Two arginines, one residue apart on a strand of the target, gave this site its character: a pair of positive charges, with aliphatic and acidic residues close by. They belonged to the LexA repressor of a Planctomycetaceae bacterium, a member of the family that holds bacterial DNA-damage genes in check. The binder was a nanobody, a single antibody domain that reaches its target mainly through three loops, CDR1 to CDR3. Structures and binding outcomes alike were computed, not measured, so whether any of these designs truly binds is unknown.

Target sequence: MHQQALTAIQARVLEFIRQEVHSTGRAPSVREIQAEFGYKSPHTPQFHVNRLIEAGYLRREPGHRGLQLLESRGLRLLGTVAAGPPIEAIEEEGERLDVSGFSDDNHFALRVRGDSMIEECIADGDHVIVRKQATCDDGDLVVARIGDEATLKRFYRERQKSRIRLQPANSGMKPIFCKASDVVIEGVVVGVIRLMA

Starting nanobody sequence: EVQLVESGGGLVQPGGSLRLSCTTSTSLSRFPYMGWYRQAPGKQRELVASILPDGFTAYADSMKGRFTISRDNARNTVFLEMNNLTTEDTAVYYCNAREKLAPFRLAEYWGQGTQVTVSS

Co-folded model of the target and the binder:
């Protein structure tokens, strides 16, 4: 259910409900809303609660009466990652991936372009879930930047040669060798999603 | 604010040694990359050595075997030990650190530099 725009009074009622959930662990009763806003009748707060339910911000639980606060969550889709072309970080709220366990601020998603990791079953058009981190371990599948170009590869330190190897999973492609000074780790890939709609 | 302070430069005769220090105002754990660079008069700034948090090091080819980069996490300090110096090593030496502020947003910090002069 999509959340709809609210009137000014409905937004104030919702904010009071959020504050009460935060401070007490439960939503306020209709009578508590009535008291907070100075309404003379319970019909007014009941109307606002019903409108907030219809707008997708609340759910009424059966049994013991209670309101549940609904929160919209998901990974932000920041942009596209491809072999070679540069990627700009663009933060948008228009599209979200609802991925259980990965929908916190420590992760982001990128759309895959190209086939450098096809032999690990990551195809053009897939989405990768990336854990935000600036370092990685050998063998990690990373989003790495070299200059303005982003790439999806497995990361290896070749200590005896004092270099970094960025390894594709595509037998038709060669690895990229670079110095640590030339590469930036944007994060470690922790999942792949193929939307089969 | 992140600050990098270099020390240990100076005048040295050919064949001599110096140890440069770069002390940061914060924990080294914030920096996925630290490095030493140098710039000789009339030349472009060039990488001398780099070090990662796990101790992975790399050196420019001309410095291999003569220079050693190391780090001391407890003192927030990165060192450059320079041995068998020649007049070609005369330059201002700069400490560099990099920090990830957000996805695709990299902050880069530089010290003011320390002069190394190799002269007889």
């Amino acid at each position: 259910m999509h959340q709809q725009a609210l009137t000014a009074i409905q937004a104030r009622v919702l904010e009071f409900i959020r504050q009460e959930v935060h401070s007490t662990g439960r939503a306020p009763s209709v009578r508590e809303i009535q008291a907070e806003f100075g309404y003379k009748s319970p019909h007014t707060p009941q109307f606002h609660v019903n409108r907030l339910i219809e707008a997708g911000y609340l759910r009424r639980e059966p049994g013991h009466r209670g309101l549940q606060l609904l929160e919209s969550r998901g990974l932000r889709l920041l942009g596209t990652v491809a072999a070679g072309p540069p990627i700009e970080a663009i933060e948008e709220e228009g599209e979200r991936l609802d991925v259980s366990g990965f929908s916190d601020d420590n992760h982001f998603a990128l759309r895959v372009r190209g086939d450098s990791m096809i032999e690990e079953c990551i195809a053009d058009g897939d989405h990768v879930i990336v854990r935000k981190q600036a370092t990685c371990d050998d063998g990690d599948l990373v989003v790495a930047r070299i200059g303005d170009e982003a790439t999806l590869k497995r990361f290896y330190r070749e200590r005896q040669k004092s270099r970094i190897r960025l390894q594709p999973a595509n037998s038709g492609m060669k690895p990229i060798f670079c110095k640590a000074s030339d590469v930036v780790i944007e994060g470690v890939v922790v999942g792949v999603i193929r939307l089969m709609a | 604010e992140v600050q990098l302070v270099e020390s240990g430069g100076g005048l040295v005769q050919p064949g001599g040694s110096l140890r440069l220090s770069c002390t940061t105002s914060t924990s080294l754990s914030r920096f996925p990359y630290m490095g030493w660079y140098r710039q000789a008069p009339g030349k472009q700034r060039e990488l001398v050595a780099s070090i990662l948090p796990d101790g992975f090091t790399a050196y420019a080819d001309s410095m291999k075997g003569r220079f050693t980069i190391s780090r001391d996490n407890a003192r927030n300090t990165v060192f450059l030990e320079m041995n068998n110096l020649t007049t070609e090593d005369t330059a201002v030496y700069y400490c560099n650190a990099r920090e990830k502020l957000a996805p695709f947003r990299l902050a880069e910090y530089w010290g003011q530099g320390t002069q190394v002069t190799v002269s007889s």

Residues are numbered sequentially along each chain, not by an antibody scheme. The target's arginines were R157 and R159. In the starting model, D54 of the binder's CDR2 formed salt bridges with both, and F56 lay across the same strand and its neighbors. In CDR1, P32 touched the target's A134 and Y33 touched A180 and S181. In CDR3, K100 paired with E186, R98 hydrogen-bonded to the backbone of S181, and F104 sat among F108, L110, R145 and E186. This design was the first reference.

## Mutant 1: Y33E and F56Y

Y33E in CDR1 and F56Y in CDR2 were made together, and the pair was predicted to be very harmful. The reference was kept. Y33 had rested on the target's A180 and S181, and F56 had covered R157, R159, S162, R163 and I164. The mutant's modelled placement was too uncertain to describe new contacts. A likely factor was the negative charge E33 brought to a spot beside an alanine, but the two substitutions could not be separated.

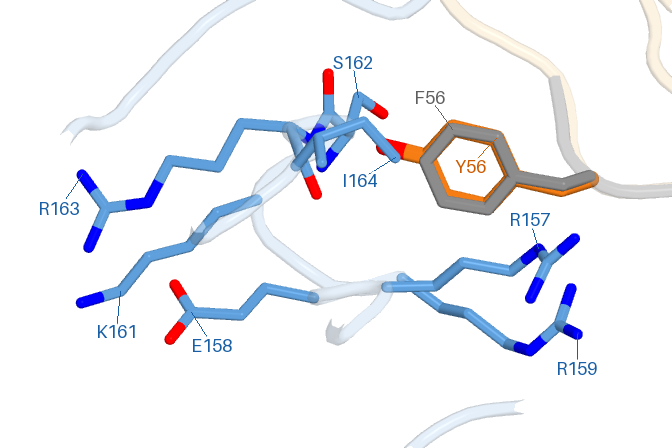
Close-up of F56Y laid onto the earlier pose, with the old side chain gray, the new one orange and target residues including R157, R159 and R163 blue. Only one of the repeated predictions is pictured each time, with dashes for its possible hydrogen bonds; only those that persist from model to model count as bonds in the text.

## Mutant 2: R98H and F104I

Two CDR3 residues changed here, R98H and F104I. Predicted binding was far weaker, and the reference stayed in place. The side chain of R98 had hydrogen-bonded to the backbone of the target's S181, while F104 had packed against F108, L110, R145 and E186 and bonded to E186 through its own backbone. No reliable pose replaced these contacts. Isoleucine is greasy but lacks an aromatic ring, which may have mattered; the histidine could equally have been to blame.

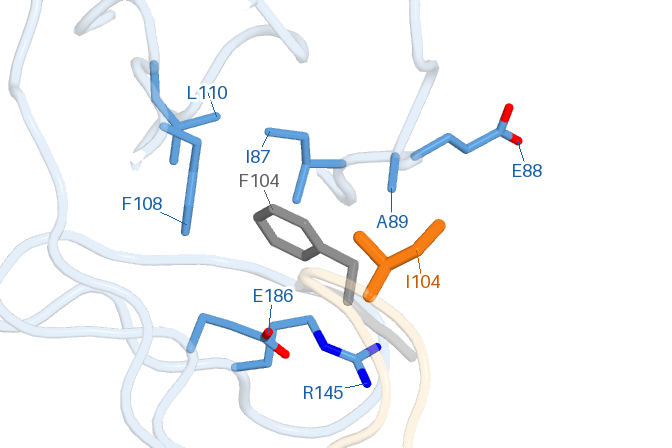
Close-up of F104I laid onto the earlier pose, near the target's F108, L110, R145 and E186.

## Mutant 3: F56A and K100R

This mutant joined F56A in CDR2 to K100R in CDR3. It was predicted to be severely harmful, so neither substitution was carried forward. F56 had been the broadest contact on the arginine-bearing strand. K100 had touched the target's A134 and V184 and formed a salt bridge with E186. The new pose could not be trusted. Alanine probably left much of the phenylalanine's surface unreplaced, whereas arginine kept the positive charge, but the result belonged to the pair.

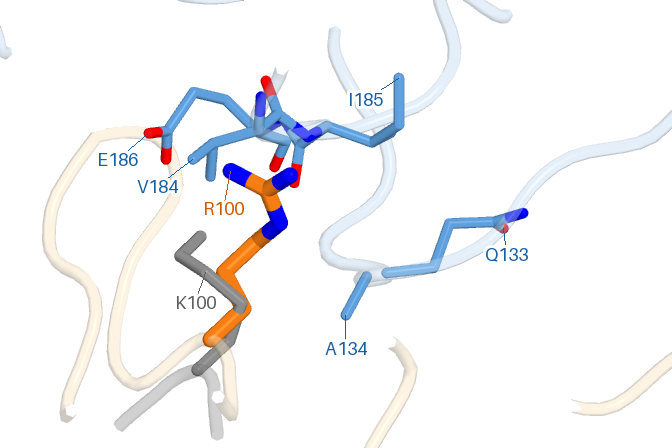
Close-up of K100R laid onto the earlier pose, with the target's A134, V184 and E186.

## Mutant 4: D54P

D54P, a single substitution in CDR2, was predicted to weaken binding greatly, and the reference did not change. D54 had supplied the negative charge facing the target's R157 and R159, with a salt bridge to each. Proline has no charge to offer. Although the mutant's own pose was unreliable, losing that pairing was the simplest inferred reason for the drop.

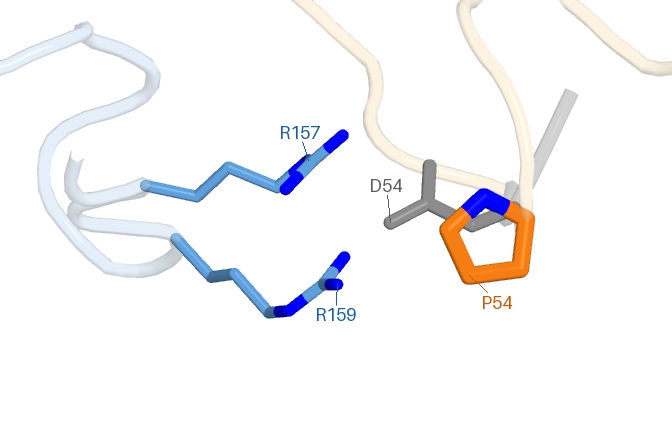
Close-up of D54P laid onto the earlier pose, facing the target's R157 and R159.

## Mutant 5: Y33N

Y33N tested CDR1 alone. Predicted binding fell far below that of the reference, which was retained. Here the model was clear enough to read. Y33 had packed on the target's A180 and S181; N33 instead made a side-chain hydrogen bond to the backbone of A180. Elsewhere, F56 gained contact with A180, and K100 gained hydrogen bonds to the backbones of I185 and E186. These additions did not rescue the design, perhaps because a small polar side chain gave up the tyrosine's apolar surface.

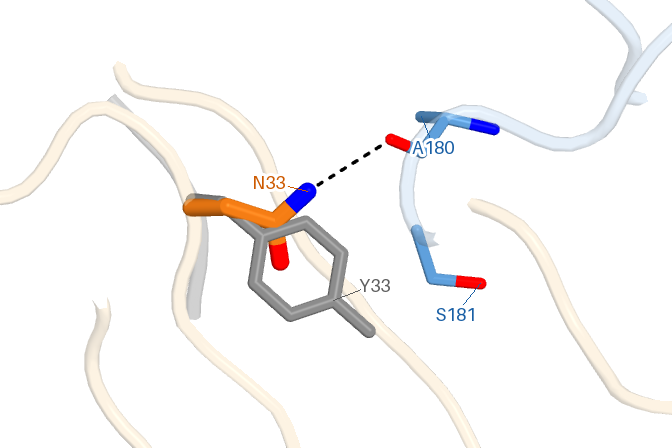
Close-up of Y33N beside the target's A180 and S181.

## Mutant 6: P32W

In P32W, the neighboring CDR1 residue became a tryptophan. The substitution was predicted to be very harmful and was not kept. P32 had made a compact contact with the target's A134. The mutant gave no dependable pose, so the tryptophan's own contacts remained unknown. Its much greater bulk may have been difficult to fit where proline had been.

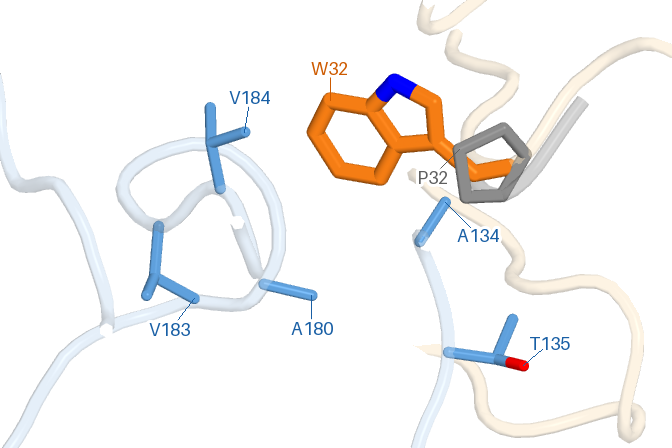
Close-up of P32W near the target's A134, T135, A180 and V184.

## Mutant 7: P53S and R98N

P53S in CDR2 was paired with R98N in CDR3. Together they were predicted to do great harm, leaving the reference as it was. P53 had packed on the target's T135, and R98 had both touched S181 and hydrogen-bonded to its backbone. Asparagine is shorter than arginine and uncharged, so it may not have replaced that reach. With no trustworthy pose and two changes at once, the blame could not be assigned.

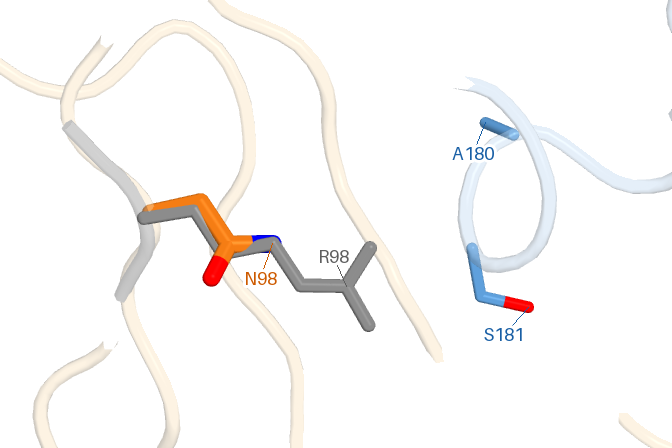
Close-up of R98N laid onto the earlier pose, beside the target's A180 and S181.

## Mutant 8: Y33F

Y33F removed only the tyrosine's hydroxyl. It was predicted to be harmless, with binding about equal to the reference, and it was not carried forward. F33 packed on the target's A180 and S181 just as Y33 had. The inference was that the ring's apolar surface counted for more here than the hydroxyl.

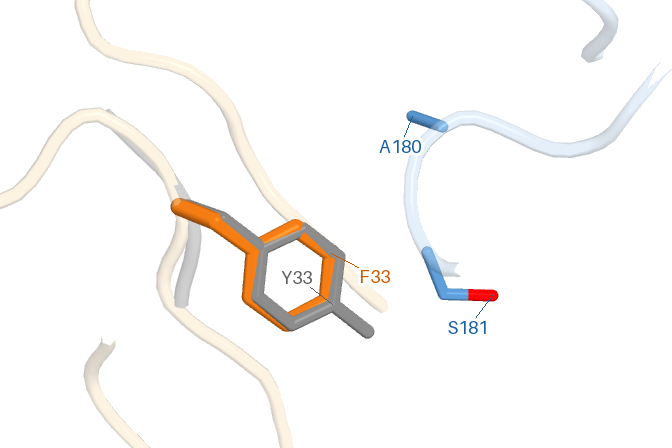
Close-up of Y33F on the target's A180 and S181.

## Mutant 9: Y33N and P53T

Y33N returned, now alongside P53T in CDR2. The predicted effect was again strongly harmful, and the reference held. Y33 had packed on the target's A180 and S181, and P53 on T135; no confident arrangement emerged for their replacements. Since Y33N alone had already been very harmful, it may explain much of this result. What P53T contributed remained unclear.

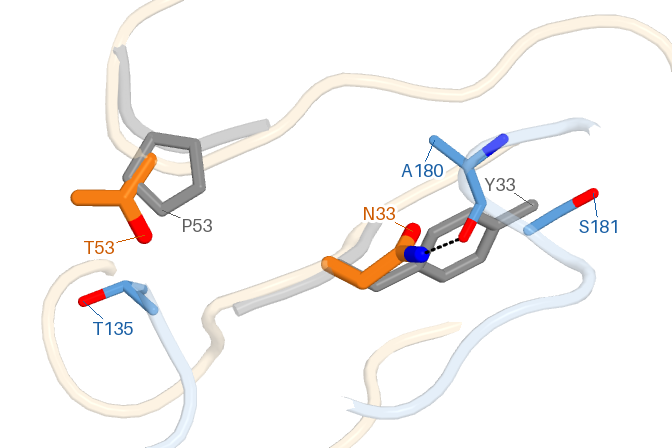
Close-up of Y33N and P53T near the target's T135, A180 and S181.

## Mutant 10: A58T

A58T altered the end of CDR2. It was predicted to be helpful, plainly strengthening binding, and T58 was carried into a new reference. A58 had made only marginal contact with the target's S162. T58 packed on K179 instead. Threonine is larger than alanine, and the extra reach probably turned an almost idle position into a contributing one.

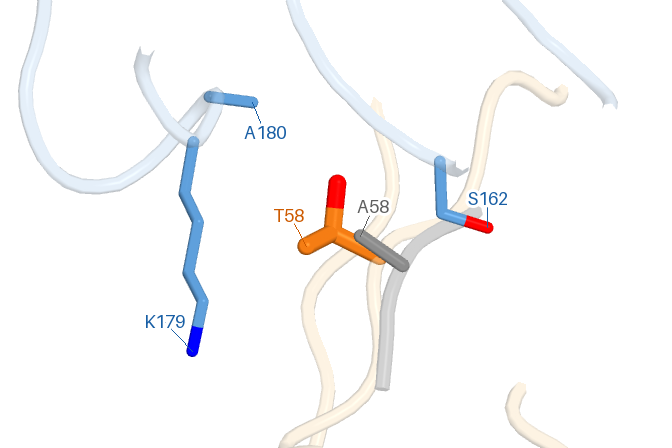
Close-up of A58T near the target's S162, K179 and A180.

## Mutant 11: F104W

F104W was made on the reference carrying T58. Predicted binding was far weaker, and F104 was retained. In that reference, F104 packed on the target's F108, L110 and E186. W104 kept L110, E186 and the backbone hydrogen bond to E186, and added R145 and A150, but lost F108. P53 also lost its contact with T135. Tryptophan's larger size may have disturbed the fit, though the contacts alone did not account for so large a drop.

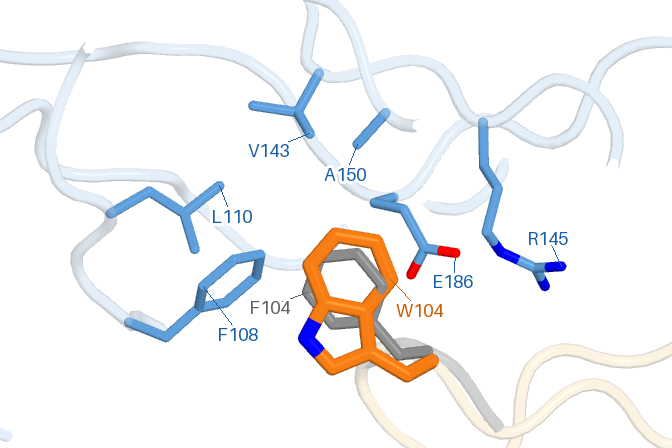
Close-up of F104W among the target's F108, L110, R145, A150 and E186.

## Mutant 12: L52M and F56Y

L52M and F56Y both fell in CDR2. The pair was predicted to be very harmful and was set aside. L52 had packed on the target's A180, while F56 had covered R157, R159, S162, R163 and I164. No pose was reliable enough to show what followed. Tyrosine's added hydroxyl may have suited F56's packed position poorly, but F56Y had now appeared only in company, never alone.

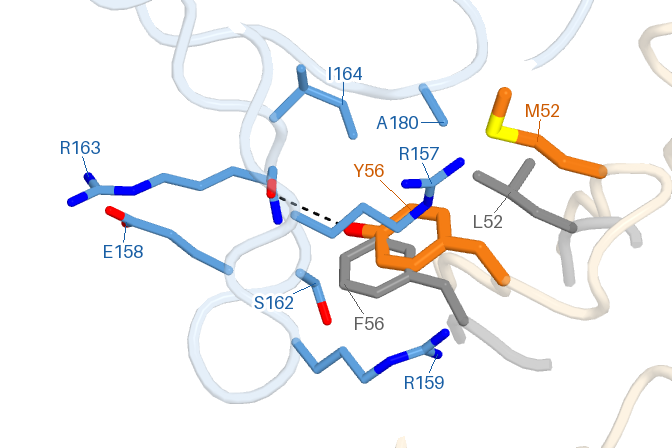
Close-up of L52M and F56Y near the target's A180, R157, R159 and R163.

## Mutant 13: P32D

P32D put an acid into CDR1. Predicted binding was weaker, a plain loss rather than a drastic one, and P32 stayed in the reference. D32 still touched the target's A134. K100 gained packing on E186 and F104 gained R145, while F56 lost R163. The contacts gave no clear explanation; a charge resting against an apolar alanine was one possible cost.

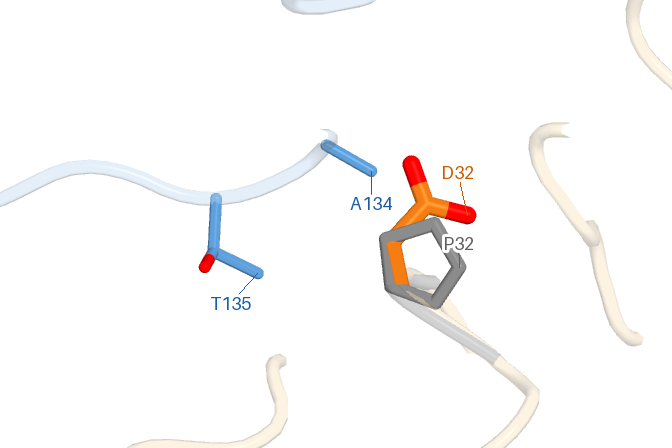
Close-up of P32D near the target's A134 and T135.

## Mutant 14: Y33L and R105E

Y33L in CDR1 was combined with R105E in CDR3. The pair was predicted to be helpful, giving plainly stronger binding, and both substitutions entered the new reference. L33 kept the packing on the target's A180 and S181. Neither R105 nor E105 made a steady contact. Around them, F56 gained E158 but lost S162 and I164, T58 gained S162, and the backbone of T57 hydrogen-bonded to S162. Leucine probably preserved the apolar contact, but the gain could not be divided between the two.

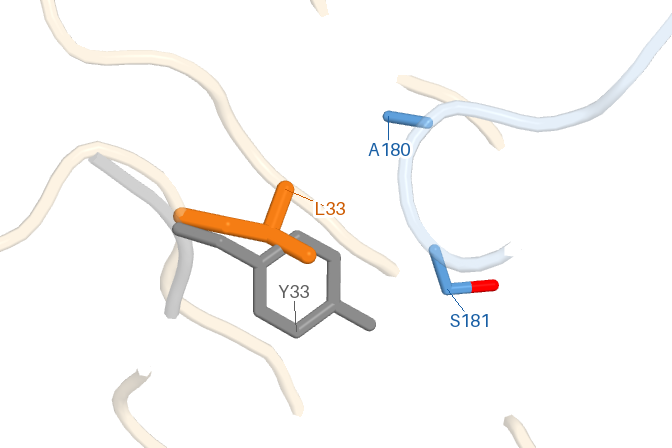
Close-up of Y33L on the target's A180 and S181.

## Mutant 15: D54Y and F104H

D54Y and F104H were introduced together. They were predicted to be very harmful, and the reference was unchanged. D54 had held its salt bridges with the target's R157 and R159; F104 had packed on L110 and E186, with its backbone bonded to E186. The new pose was not dependable. Tyrosine carried no negative charge for the arginines, a probable cost, while the histidine's share stayed unresolved.

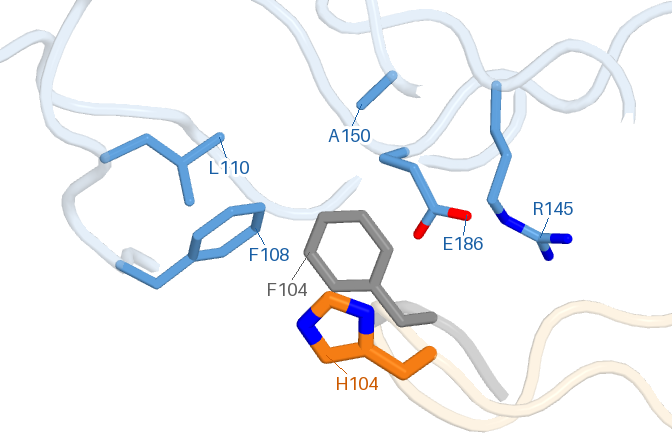
Close-up of F104H laid onto the earlier pose, among the target's F108, L110, R145 and E186.

## Mutant 16: D54E and F104E

D54E and F104E placed glutamates at the same two positions. Predicted binding was again far weaker, and neither was adopted. D54 had paired with the target's R157 and R159, and F104 had packed on L110 and E186. E54 kept the negative charge, whereas E104 brought one close to the acidic E186, where repulsion was a plausible problem. Without a reliable pose, the longer acid at 54 could not be judged separately.

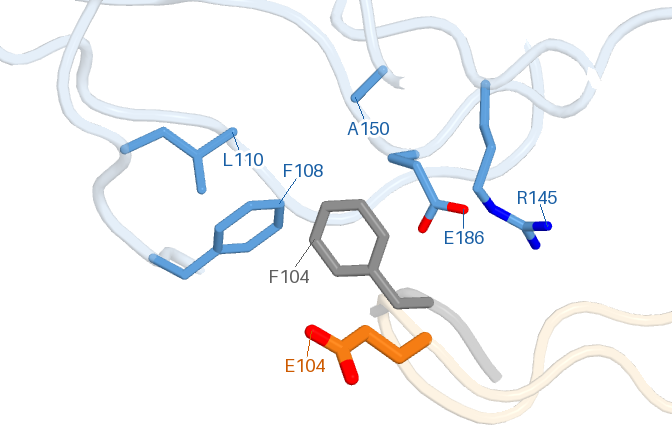
Close-up of F104E laid onto the earlier pose, near the target's L110, R145 and E186.

## The final design

The best design was the reference left by Y33L and R105E, which also carried A58T. Its predicted binding was far stronger than that of the starting nanobody, and its modelled interface was confident.

Final nanobody sequence: EVQLVESGGGLVQPGGSLRLSCTTSTSLSRFPLMGWYRQAPGKQRELVASILPDGFTTYADSMKGRFTISRDNARNTVFLEMNNLTTEDTAVYYCNAREKLAPFELAEYWGQGTQVTVSS

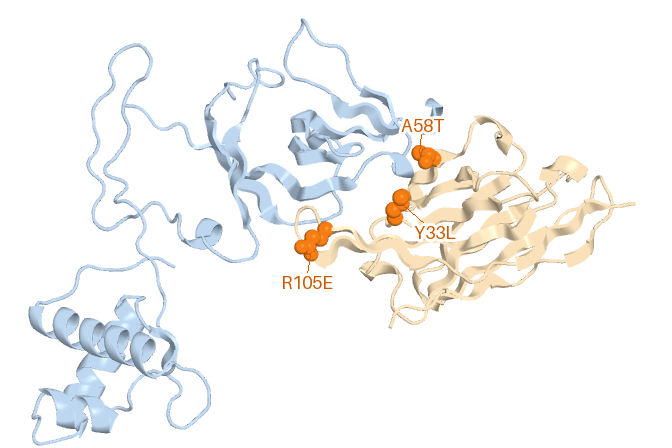
The whole final complex, with the target pale blue, the binder pale orange and the side chains that differ from the start shown as orange spheres.

## What this target wanted from a binder

The predictions favored a negative charge at 54, facing the target's R157 and R159. Aspartate served throughout and proline alone was very harmful; glutamate was tried only beside F104E, so it remained open. Position 33 favored an apolar surface on A180 and S181: phenylalanine matched tyrosine, leucine appeared in a helpful pair, and asparagine was very harmful.

At 104, phenylalanine was the safest choice. Tryptophan failed alone in the predictions, and isoleucine, histidine and glutamate failed in pairs. At 32, compact, uncharged proline was favored over tryptophan or aspartate. Threonine at 58 was the one gain isolated to a single substitution, and in the final model it touched S162 and K179 and hydrogen-bonded to the backbone of A180.

Evidence elsewhere was less direct. F56, K100, R98, L52 and P53 all made contacts worth keeping, but their replacements were tested only in pairs. The cautious course was to preserve F56's broad packing, K100's positive charge opposite E186 and R98's bond to S181. The predictions advised against polar replacements at 33, loss of charge at 54 and added bulk at 32 or 104.